The surface this nanobody covers is mostly helical, edged by loops and crowded with charged side chains. It belongs to YhcF, a GntR-family DNA-binding transcriptional regulator from Dysgonomonas. Every structure and binding outcome here comes from computational prediction, with nothing measured.

Target sequence: MEFHKNKPIYLQIVDVISQKIVTKEWREETKIPTVKELAKELEVNHNTLMRSLELLQSEDVLMSKRGVGLFLTKDSYKNALDLMRRSFYENQVPEFFSTMNSLKITLGELIDLYKTNKRVSETSLI

Starting nanobody: QVQLVESGGGLVQAEGSLRLSCLVSGDVPIYATMGWYRQAPGKQREFVARIYPFGKTDYADSVRGRFTISKDNSKKTLYLQMGSLQPEDTAVYYCRLRGSGSYWGQGTQVTVSS

Predicted starting complex, target first:
């Protein structure tokens, strides 16, 4: 996988895993691939992956079952979505607002664009 | 550092009510998810209720309709209004804040007598 340079790699791995959960590619209470298999699939360093998995465990997205491996928790969907939303608010939104200020984009202008974009999406015409 | 201090626990008879408070101090993240968890003797800590940054709430099935989570940002305080209390609600109740990190309070005892 390709990584952006403006964000620590272990957090980008968290995003990839969280996306698999919120899209239901991985389902609650199921086993995830082993660390070795994931490191190979994602083409990442083992230690960096372990850091990502530890964060996901601290957020109650993953849990360890002794002798079996890592599993998605019962609440993994809700917790992964919450983690992604909090990260978005804390990391992406401030930069976006700074850009809006630099470009002199007003809130009203942005609201109008959002309404237009939502209307196009709802018609499903591409 | 973020610090969480619970209060409002105590002894109450079945069908009674209690209001728990959690005072949040320190460098509070702008966007945080807050919640209540509980741990009965001999059991694992379990989720009770949470409130997301923009006010959406979520409840464990066992407390839905009886408990209400709310917050007052001006007072930096999270609340849990507990109604229709049953002996099974007896536990230590913990406040939790998730921001850039996860923080726990020390807990407050709730005891519901029959």
């Amino acid at each position: 996988m390709e990584f952006h340079k403006n964000k620590p790699i272990y957090l980008q791995i968290v995003d990839v895993i969280s996306q698999k959960i919120v899209t239901k590619e991985w389902r609650e209470e199921t086993k995830i691939p082993t660390v070795k298999e994931l490191a190979k699939e994602l083409e990442v360093n083992h230690n960096t992956l372990m850091r990502s998995l530890e964060l996901l465990q601290s957020e109650d997205v993953l849990m360890s079952k002794r002798g079996v491996g890592l599993f998605l928790t019962k609440d993994s969907y809700k917790n992964a979505l919450d983690l992604m939303r909090r990260s978005f608010y804390e990391n992406q939104v401030p930069e976006f607002f700074s850009t809006m200020n630099s470009l002199k984009i007003t809130l009203g202008e942005l609201i109008d664009l959002y309404k237009t974009n939502k209307r196009v999406s709802e018609t499903s015409l591409i | 550092q973020v610090q969480l201090v619970e209060s409002g626990g105590g002894l109450v008879q079945a069908e009674g009510s209690l209001r728990l408070s959690c005072l949040v101090s320190g460098d509070v993240p702008i966007y945080a998810t807050m919640g209540w968890y509980r741990q009965a003797p001999g059991k694992q800590r379990e989720f009770v209720a949470r409130i997301y940054p923009f006010g959406k709430t979520d409840y464990a099935d066992s407390v839905r309709g009886r408990f209400t989570i709310s917050k007052d940002n001006s007072k930096k305080t999270l609340y849990l209004q507990m109604g229709s209390l049953q002996p099974e609600d007896t536990a230590v109740y913990y406040c939790r804040l998730r921001g850039s990190g996860s923080y726990w309070g020390q807990g407050t005892q709730v005891t519901v007598s029959s």

Numbering runs sequentially along each chain, without an antibody numbering scheme. Each variant is built on and compared with the reference, the best design so far.

## Positions 33, 50, 52 and 98

Does the Thr33Asp/Arg50Ser/Tyr52Asn/Arg98Tyr variant still hold onto the target as well as the starting design?

Prediction: No, it holds on far less well.

The model finds no reliable pose. In the starting binder, Thr33 and Tyr52 contact the target's Asp82, Arg50 hydrogen-bonds to its Asn79, and Arg98 forms salt bridges with its Glu59, Asp60 and Asp82. Removing arginines while adding a negative charge plausibly suits this acidic patch badly, though no single substitution can be blamed.

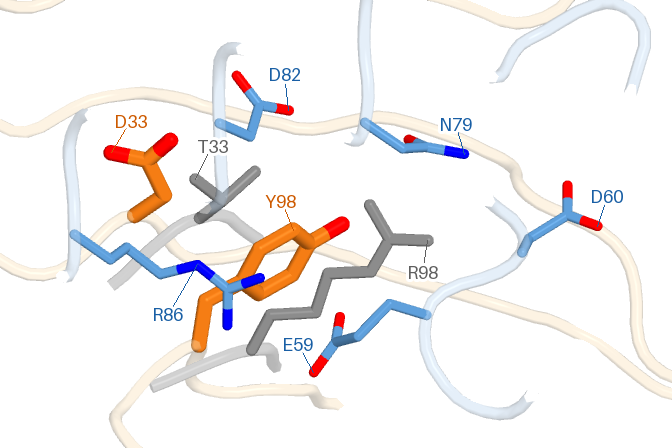
Arg98Tyr and Thr33Asp beside Glu59, Asp60 and Asp82, with old side chains in gray, new ones in orange and target residues in blue. Dashes in these pictures mark polar contacts in a single prediction; some don't hold up in repeat predictions, and the text doesn't count them.

## Positions 33, 53, 54 and 59

Say we engineer Thr33Ser/Pro53Ala/Phe54Trp/Tyr59Asp into the binder. Gain, loss, or no real change in binding?

Prediction: Gain.

The pose shifts. Where Phe54 lay against the target's Tyr89, the larger Trp54 rests on its Leu81, Asp82 and Arg85. Ser33 keeps the hydrogen bond to target Asp82, Ala53 makes no lasting contact, and Asp59 only grazes target Lys74.

Elsewhere, the binder's Tyr31 gains a hydrogen bond to Glu90, its Tyr52 meets Lys78, and its Arg50 takes over the Asp60 salt bridge from Arg96 and Arg98. Gly99 loses its backbone hydrogen bond to target Arg86. Credit belongs to the whole set, which becomes the reference.

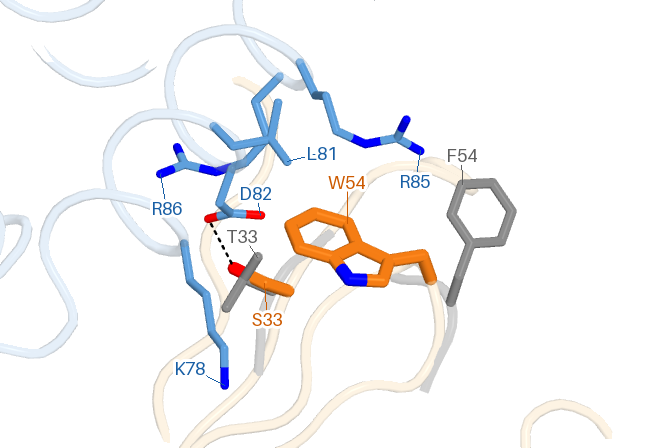
Phe54Trp and Thr33Ser near target Leu81, Asp82 and Arg85, with the old binder overlaid on the new pose.

## Leucine at 52

Is the Tyr52Leu variant better, worse, or the same as the reference for binding the target?

Prediction: Much worse.

Tyr52, in CDR2, lies against the target's Lys78, Asn79 and Asp82 and hydrogen-bonds to Asn79. With leucine, no dependable pose emerges. A shorter, branched side chain probably cannot cover this polar surface as a flat ring does.

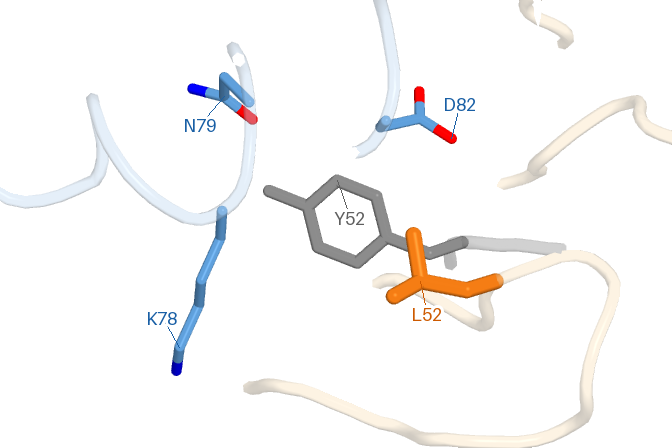
Tyr52Leu beside target Lys78, Asn79 and Asp82.

## Alanine at 99

Judge the Gly99Ala variant: does binding to the target drop?

Prediction: No, it climbs.

Gly99, in CDR3, only brushes the target's Arg86, whereas Ala99 hydrogen-bonds to it through the backbone. The binder's Arg96 also regains its salt bridge with Asp60, and its Arg98 bonds to the backbone of Glu59. Alanine is less flexible than glycine and may steady the loop in a useful shape. Ala99 joins the reference.

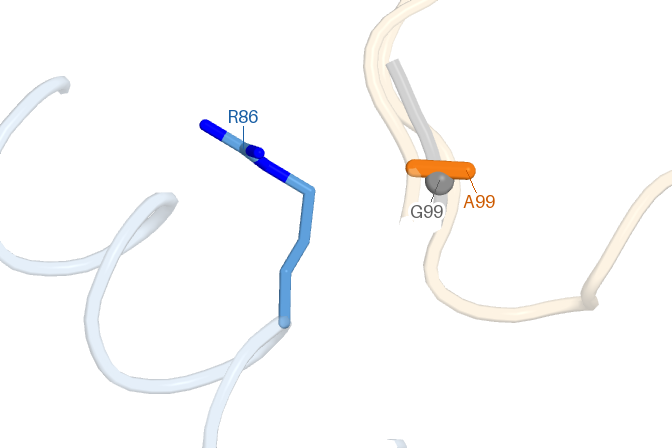
Gly99Ala beside target Arg86.

## Leucine at 31

Does the Tyr31Leu variant grip the target as well as before?

Prediction: No, far less well.

Tyr31, in CDR1, nestles against the target's Arg86, Tyr89 and Glu90 and hydrogen-bonds to Glu90. Leucine offers neither a ring nor a hydroxyl, and the model cannot place the binder with confidence. Either feature could be what is missed.

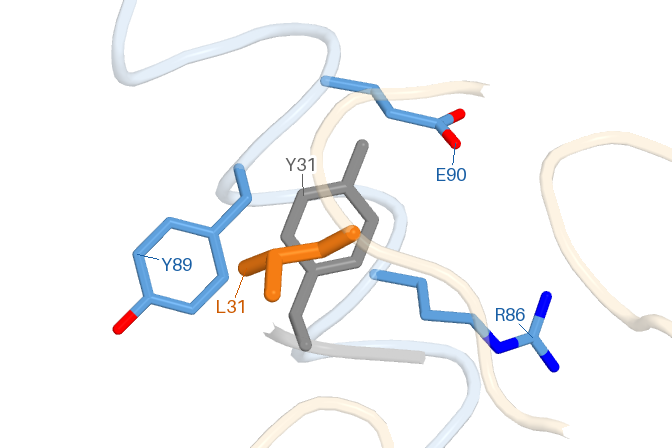
Tyr31Leu beside target Arg86, Tyr89 and Glu90.

## Positions 54, 56, 58 and 99

Suppose we introduce Trp54Phe/Lys56Gly/Asp58Glu/Ala99Ser. Gain, loss, or no real change in binding?

Prediction: A large loss.

No convincing pose remains. In the reference, Trp54 spans the target's Lys78, Leu81, Asp82 and Arg85. Lys56 skims that same lysine, Asp58 forms a salt bridge with it, and the Ala99 backbone bonds to target Arg86. A smaller ring and a looser CDR2 might both hurt, but their effects cannot be separated here.

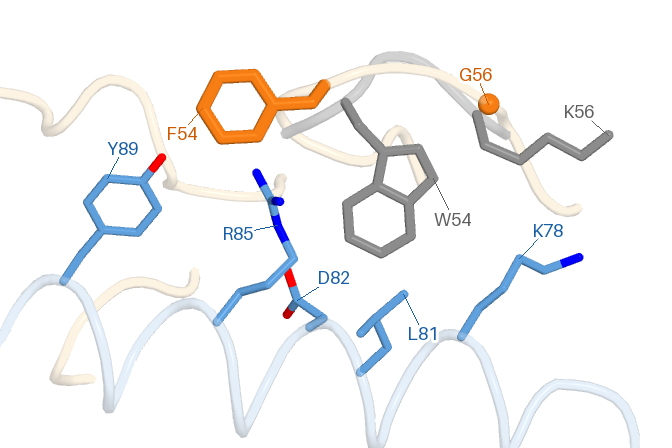
Trp54Phe and Lys56Gly near target Lys78, Leu81, Asp82 and Arg85, with the variant overlaid on the earlier pose.

## Phenylalanine at 31

Is Tyr31Phe better, worse, or the same as the reference for binding?

Prediction: Much worse.

Phenylalanine keeps the ring but lacks the hydroxyl that can bond to the target's Glu90, and the pose again becomes unreliable. Together with the leucine result, this suggests that hydrophobic bulk is not enough in this pose and that tyrosine's polar tip matters.

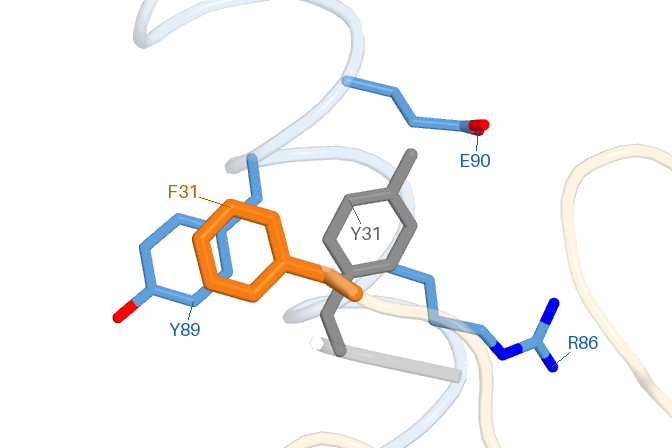
Tyr31Phe near target Arg86, Tyr89 and Glu90.

## Tryptophan at 52

Judge the Tyr52Trp variant: does binding drop?

Prediction: Yes, it drops.

Trp52 still covers the target's Lys78, Asn79 and Asp82, but the hydrogen bond to Asn79 goes. The binder's Arg50 also loses its close fit against Asp60, as does its Asp58 against Asp75. Tryptophan preserves a pose where leucine does not, so an aromatic ring seems useful, but the larger one may crowd its neighbours.

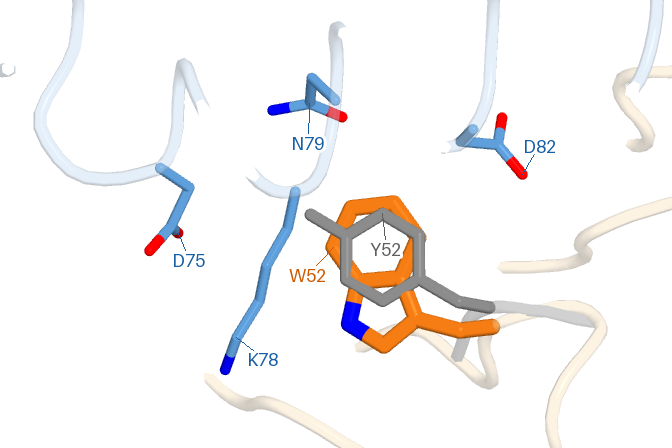
Tyr52Trp among target Asp75, Lys78, Asn79 and Asp82.

## Glutamate at 58

Does the Asp58Glu variant hold the target as well as before?

Prediction: No, it holds on less well.

Like aspartate, Glu58 forms a salt bridge with the target's Lys78 while sitting near the like charge of its Asp75. What changes is that the binder's Trp54 no longer rests on Lys78. The longer acid may disturb the packing around that lysine, though its own contacts do not explain the loss.

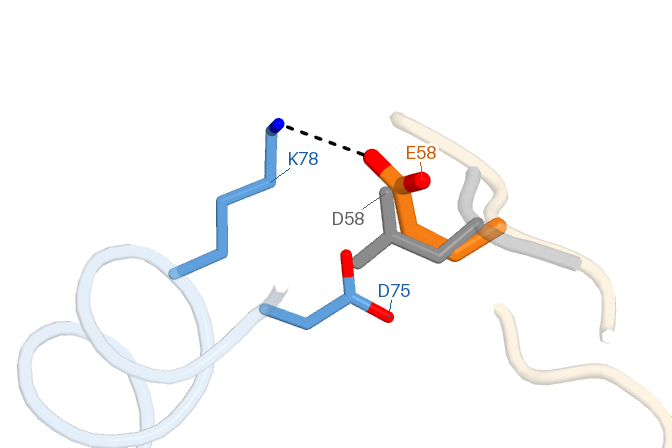
Asp58Glu beside target Asp75 and Lys78.

## Positions 31, 98, 99 and 100

Say we build in Tyr31Phe/Arg98Tyr/Ala99Met/Ser100Thr. Gain, loss, or no real change in binding?

Prediction: A large loss.

The model settles on no trustworthy pose. The substitutions remove Tyr31's hydroxyl and the charge that pairs Arg98 with the target's Glu59 and Asp82. They also add bulk beside its Arg86 and Glu90. Tyr31Phe alone already gives a large predicted loss, so we learn little about the others.

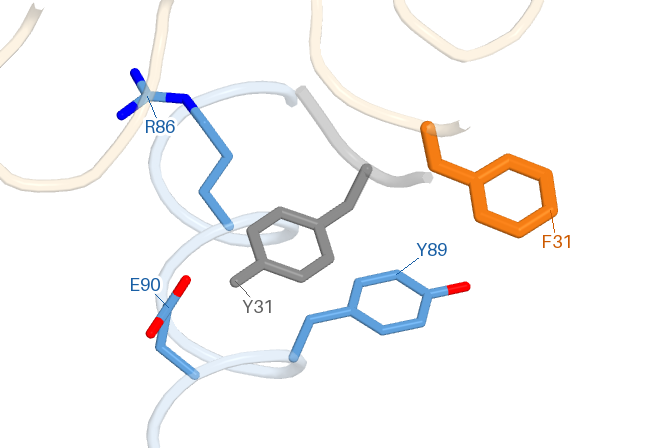
Tyr31Phe by target Arg86, Tyr89 and Glu90, with the variant overlaid on the earlier pose.

## Glutamate at 56

Is Lys56Glu better, worse, or the same as the reference for binding?

Prediction: Better.

Both the old and new CDR2 side chains make only glancing contact with the target's Lys78, so the contacts do not explain the gain. Electrostatics might, since a positive charge near that lysine becomes a negative one, even though no salt bridge appears. Glu56 is carried forward.

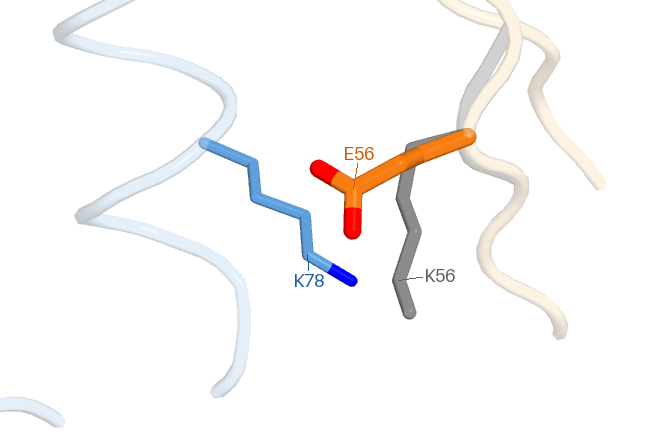
Lys56Glu near target Lys78.

## Tyrosine at 96

Judge the Arg96Tyr variant: does binding weaken?

Prediction: Yes, it weakens.

Arg96, in CDR3, bonds to the backbone of the target's Ser58 and forms a salt bridge with its Asp60. Tyr96 finds no consistent partner. The binder also loses hydrogen bonds from Tyr37 to Asp60 and from Arg98 to the Glu59 backbone, although its Thr57 gains a backbone bond to Lys78. This acidic edge appears to favor a long, positive side chain.

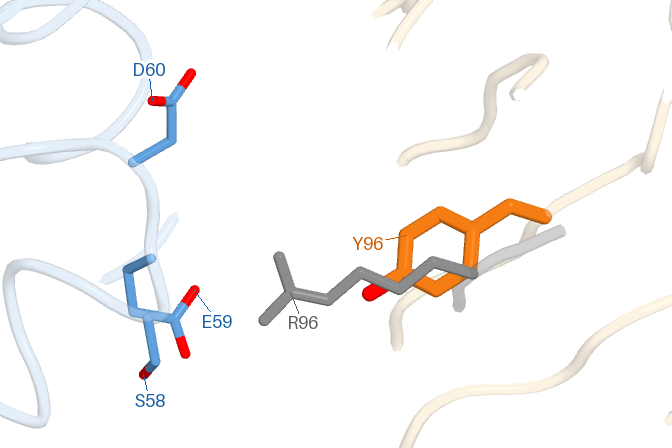
Arg96Tyr beside target Ser58, Glu59 and Asp60.

## Positions 31, 33, 52 and 54

Does the Tyr31Lys/Ser33Gln/Tyr52Phe/Trp54Arg variant hold on as well as before?

Prediction: No, far less well.

No credible pose is found. The binder trades the rings of Tyr31 and Trp54 for flexible positive side chains, where the target presents its own Arg86, Lys78 and Arg85. Lost packing and repulsion are plausible causes, but positions 33 and 52, both beside target Asp82, may contribute too.

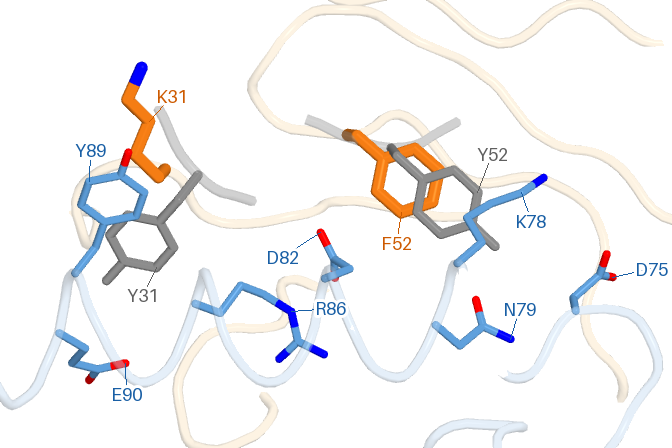
Tyr31Lys and Tyr52Phe with target residues including Lys78, Asp82, Arg86 and Glu90.

## Histidine at 98

Suppose we make Arg98His. Gain, loss, or no real change in binding?

Prediction: Loss.

Arg98 forms salt bridges with the target's Glu59 and Asp82, hydrogen-bonds to its Asn79, and lies against its Arg86 despite the like charge. His98 manages only a hydrogen bond to Glu59, while the binder's Arg96 switches from Asp60 to Glu59. Histidine, shorter and mostly neutral, seems unable to span the acids.

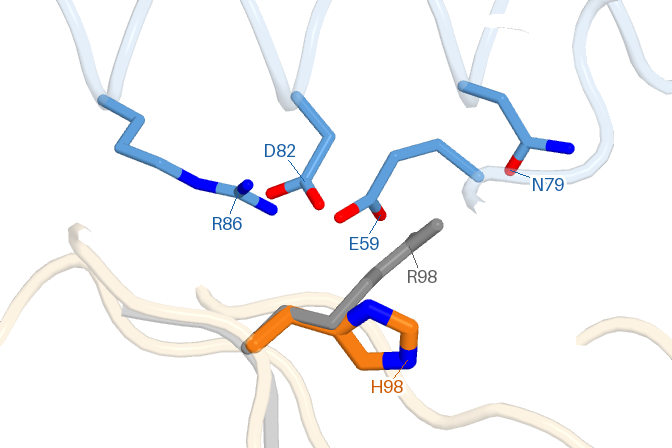
Arg98His among target Glu59, Asn79, Asp82 and Arg86.

## Asparagine at 98

Is Arg98Asn better, worse, or the same as the reference for binding?

Prediction: Worse.

Asn98 hydrogen-bonds to the target's Glu59 and Arg86 but cannot form salt bridges. The binder's Tyr37 and Arg96 also lose their bonds to Asp60, and Arg96 lets go of Ser58. As with histidine, easing the repulsion from target Arg86 apparently does not repay the loss of arginine's reach and charge.

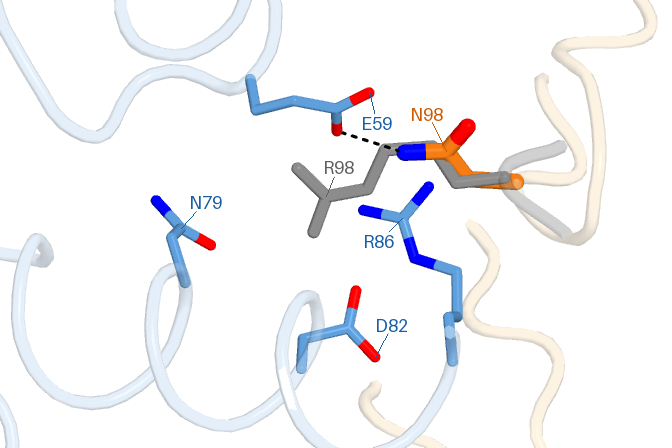
Arg98Asn among target Glu59, Asn79, Asp82 and Arg86.

## Positions 31, 33, 99 and 100

Judge the Tyr31His/Ser33Arg/Ala99Trp/Ser100Asn variant: does binding drop?

Prediction: Yes, it drops sharply.

His31 stays against the target's Arg86 and Tyr89 but loses Glu90, which Asn100 only brushes. Trp99 keeps the backbone bond to target Arg86. Arg33 gains a salt bridge with target Asp82 and a hydrogen bond to Asn79, while the binder's Arg50 loses Asn79 and pairs with Asp75. New salt bridges do not guarantee a better prediction. Weaker contact with Glu90 may matter, but no substitution is isolated.

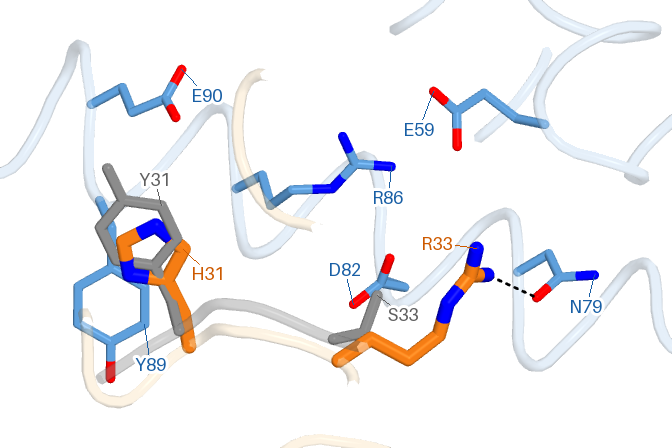
Tyr31His and Ser33Arg with target residues including Asn79, Asp82, Tyr89 and Glu90.

## What the target wants

The best design carries Thr33Ser/Pro53Ala/Phe54Trp/Lys56Glu/Tyr59Asp/Gly99Ala. It is predicted to bind far better than the start, with a confidently modelled interface.

Final nanobody: QVQLVESGGGLVQAEGSLRLSCLVSGDVPIYASMGWYRQAPGKQREFVARIYAWGETDDADSVRGRFTISKDNSKKTLYLQMGSLQPEDTAVYYCRLRASGSYWGQGTQVTVSS

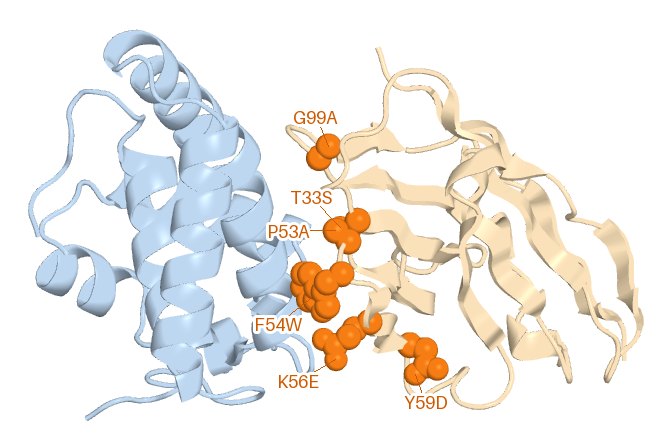
The final complex, with the target pale blue, the binder pale orange and side chains that differ from the start as orange spheres.

The predictions favor a binder that matches the target's charges patch by patch. Arginines at binder positions 96 and 98 serve the target's Glu59, Asp60 and Asp82, supported by the binder's Arg50 and framework Tyr37. Near the target's Lys78, they favor acids: a short aspartate at 58 and a glutamate at 56.

They also favor tyrosine at 31, with its hydroxyl available to the target's Glu90, tyrosine at 52 over its Lys78, Asn79 and Asp82, and alanine over glycine at 99. Trp54 provides broad packing and Ser33 a small polar partner for target Asp82, though neither is tested alone.

The predictions argue against removing the hydroxyl at 31, using leucine or tryptophan at 52, lengthening the acid at 58, or giving up either CDR3 arginine. Even conservative-looking substitutions can be costly on this modelled surface.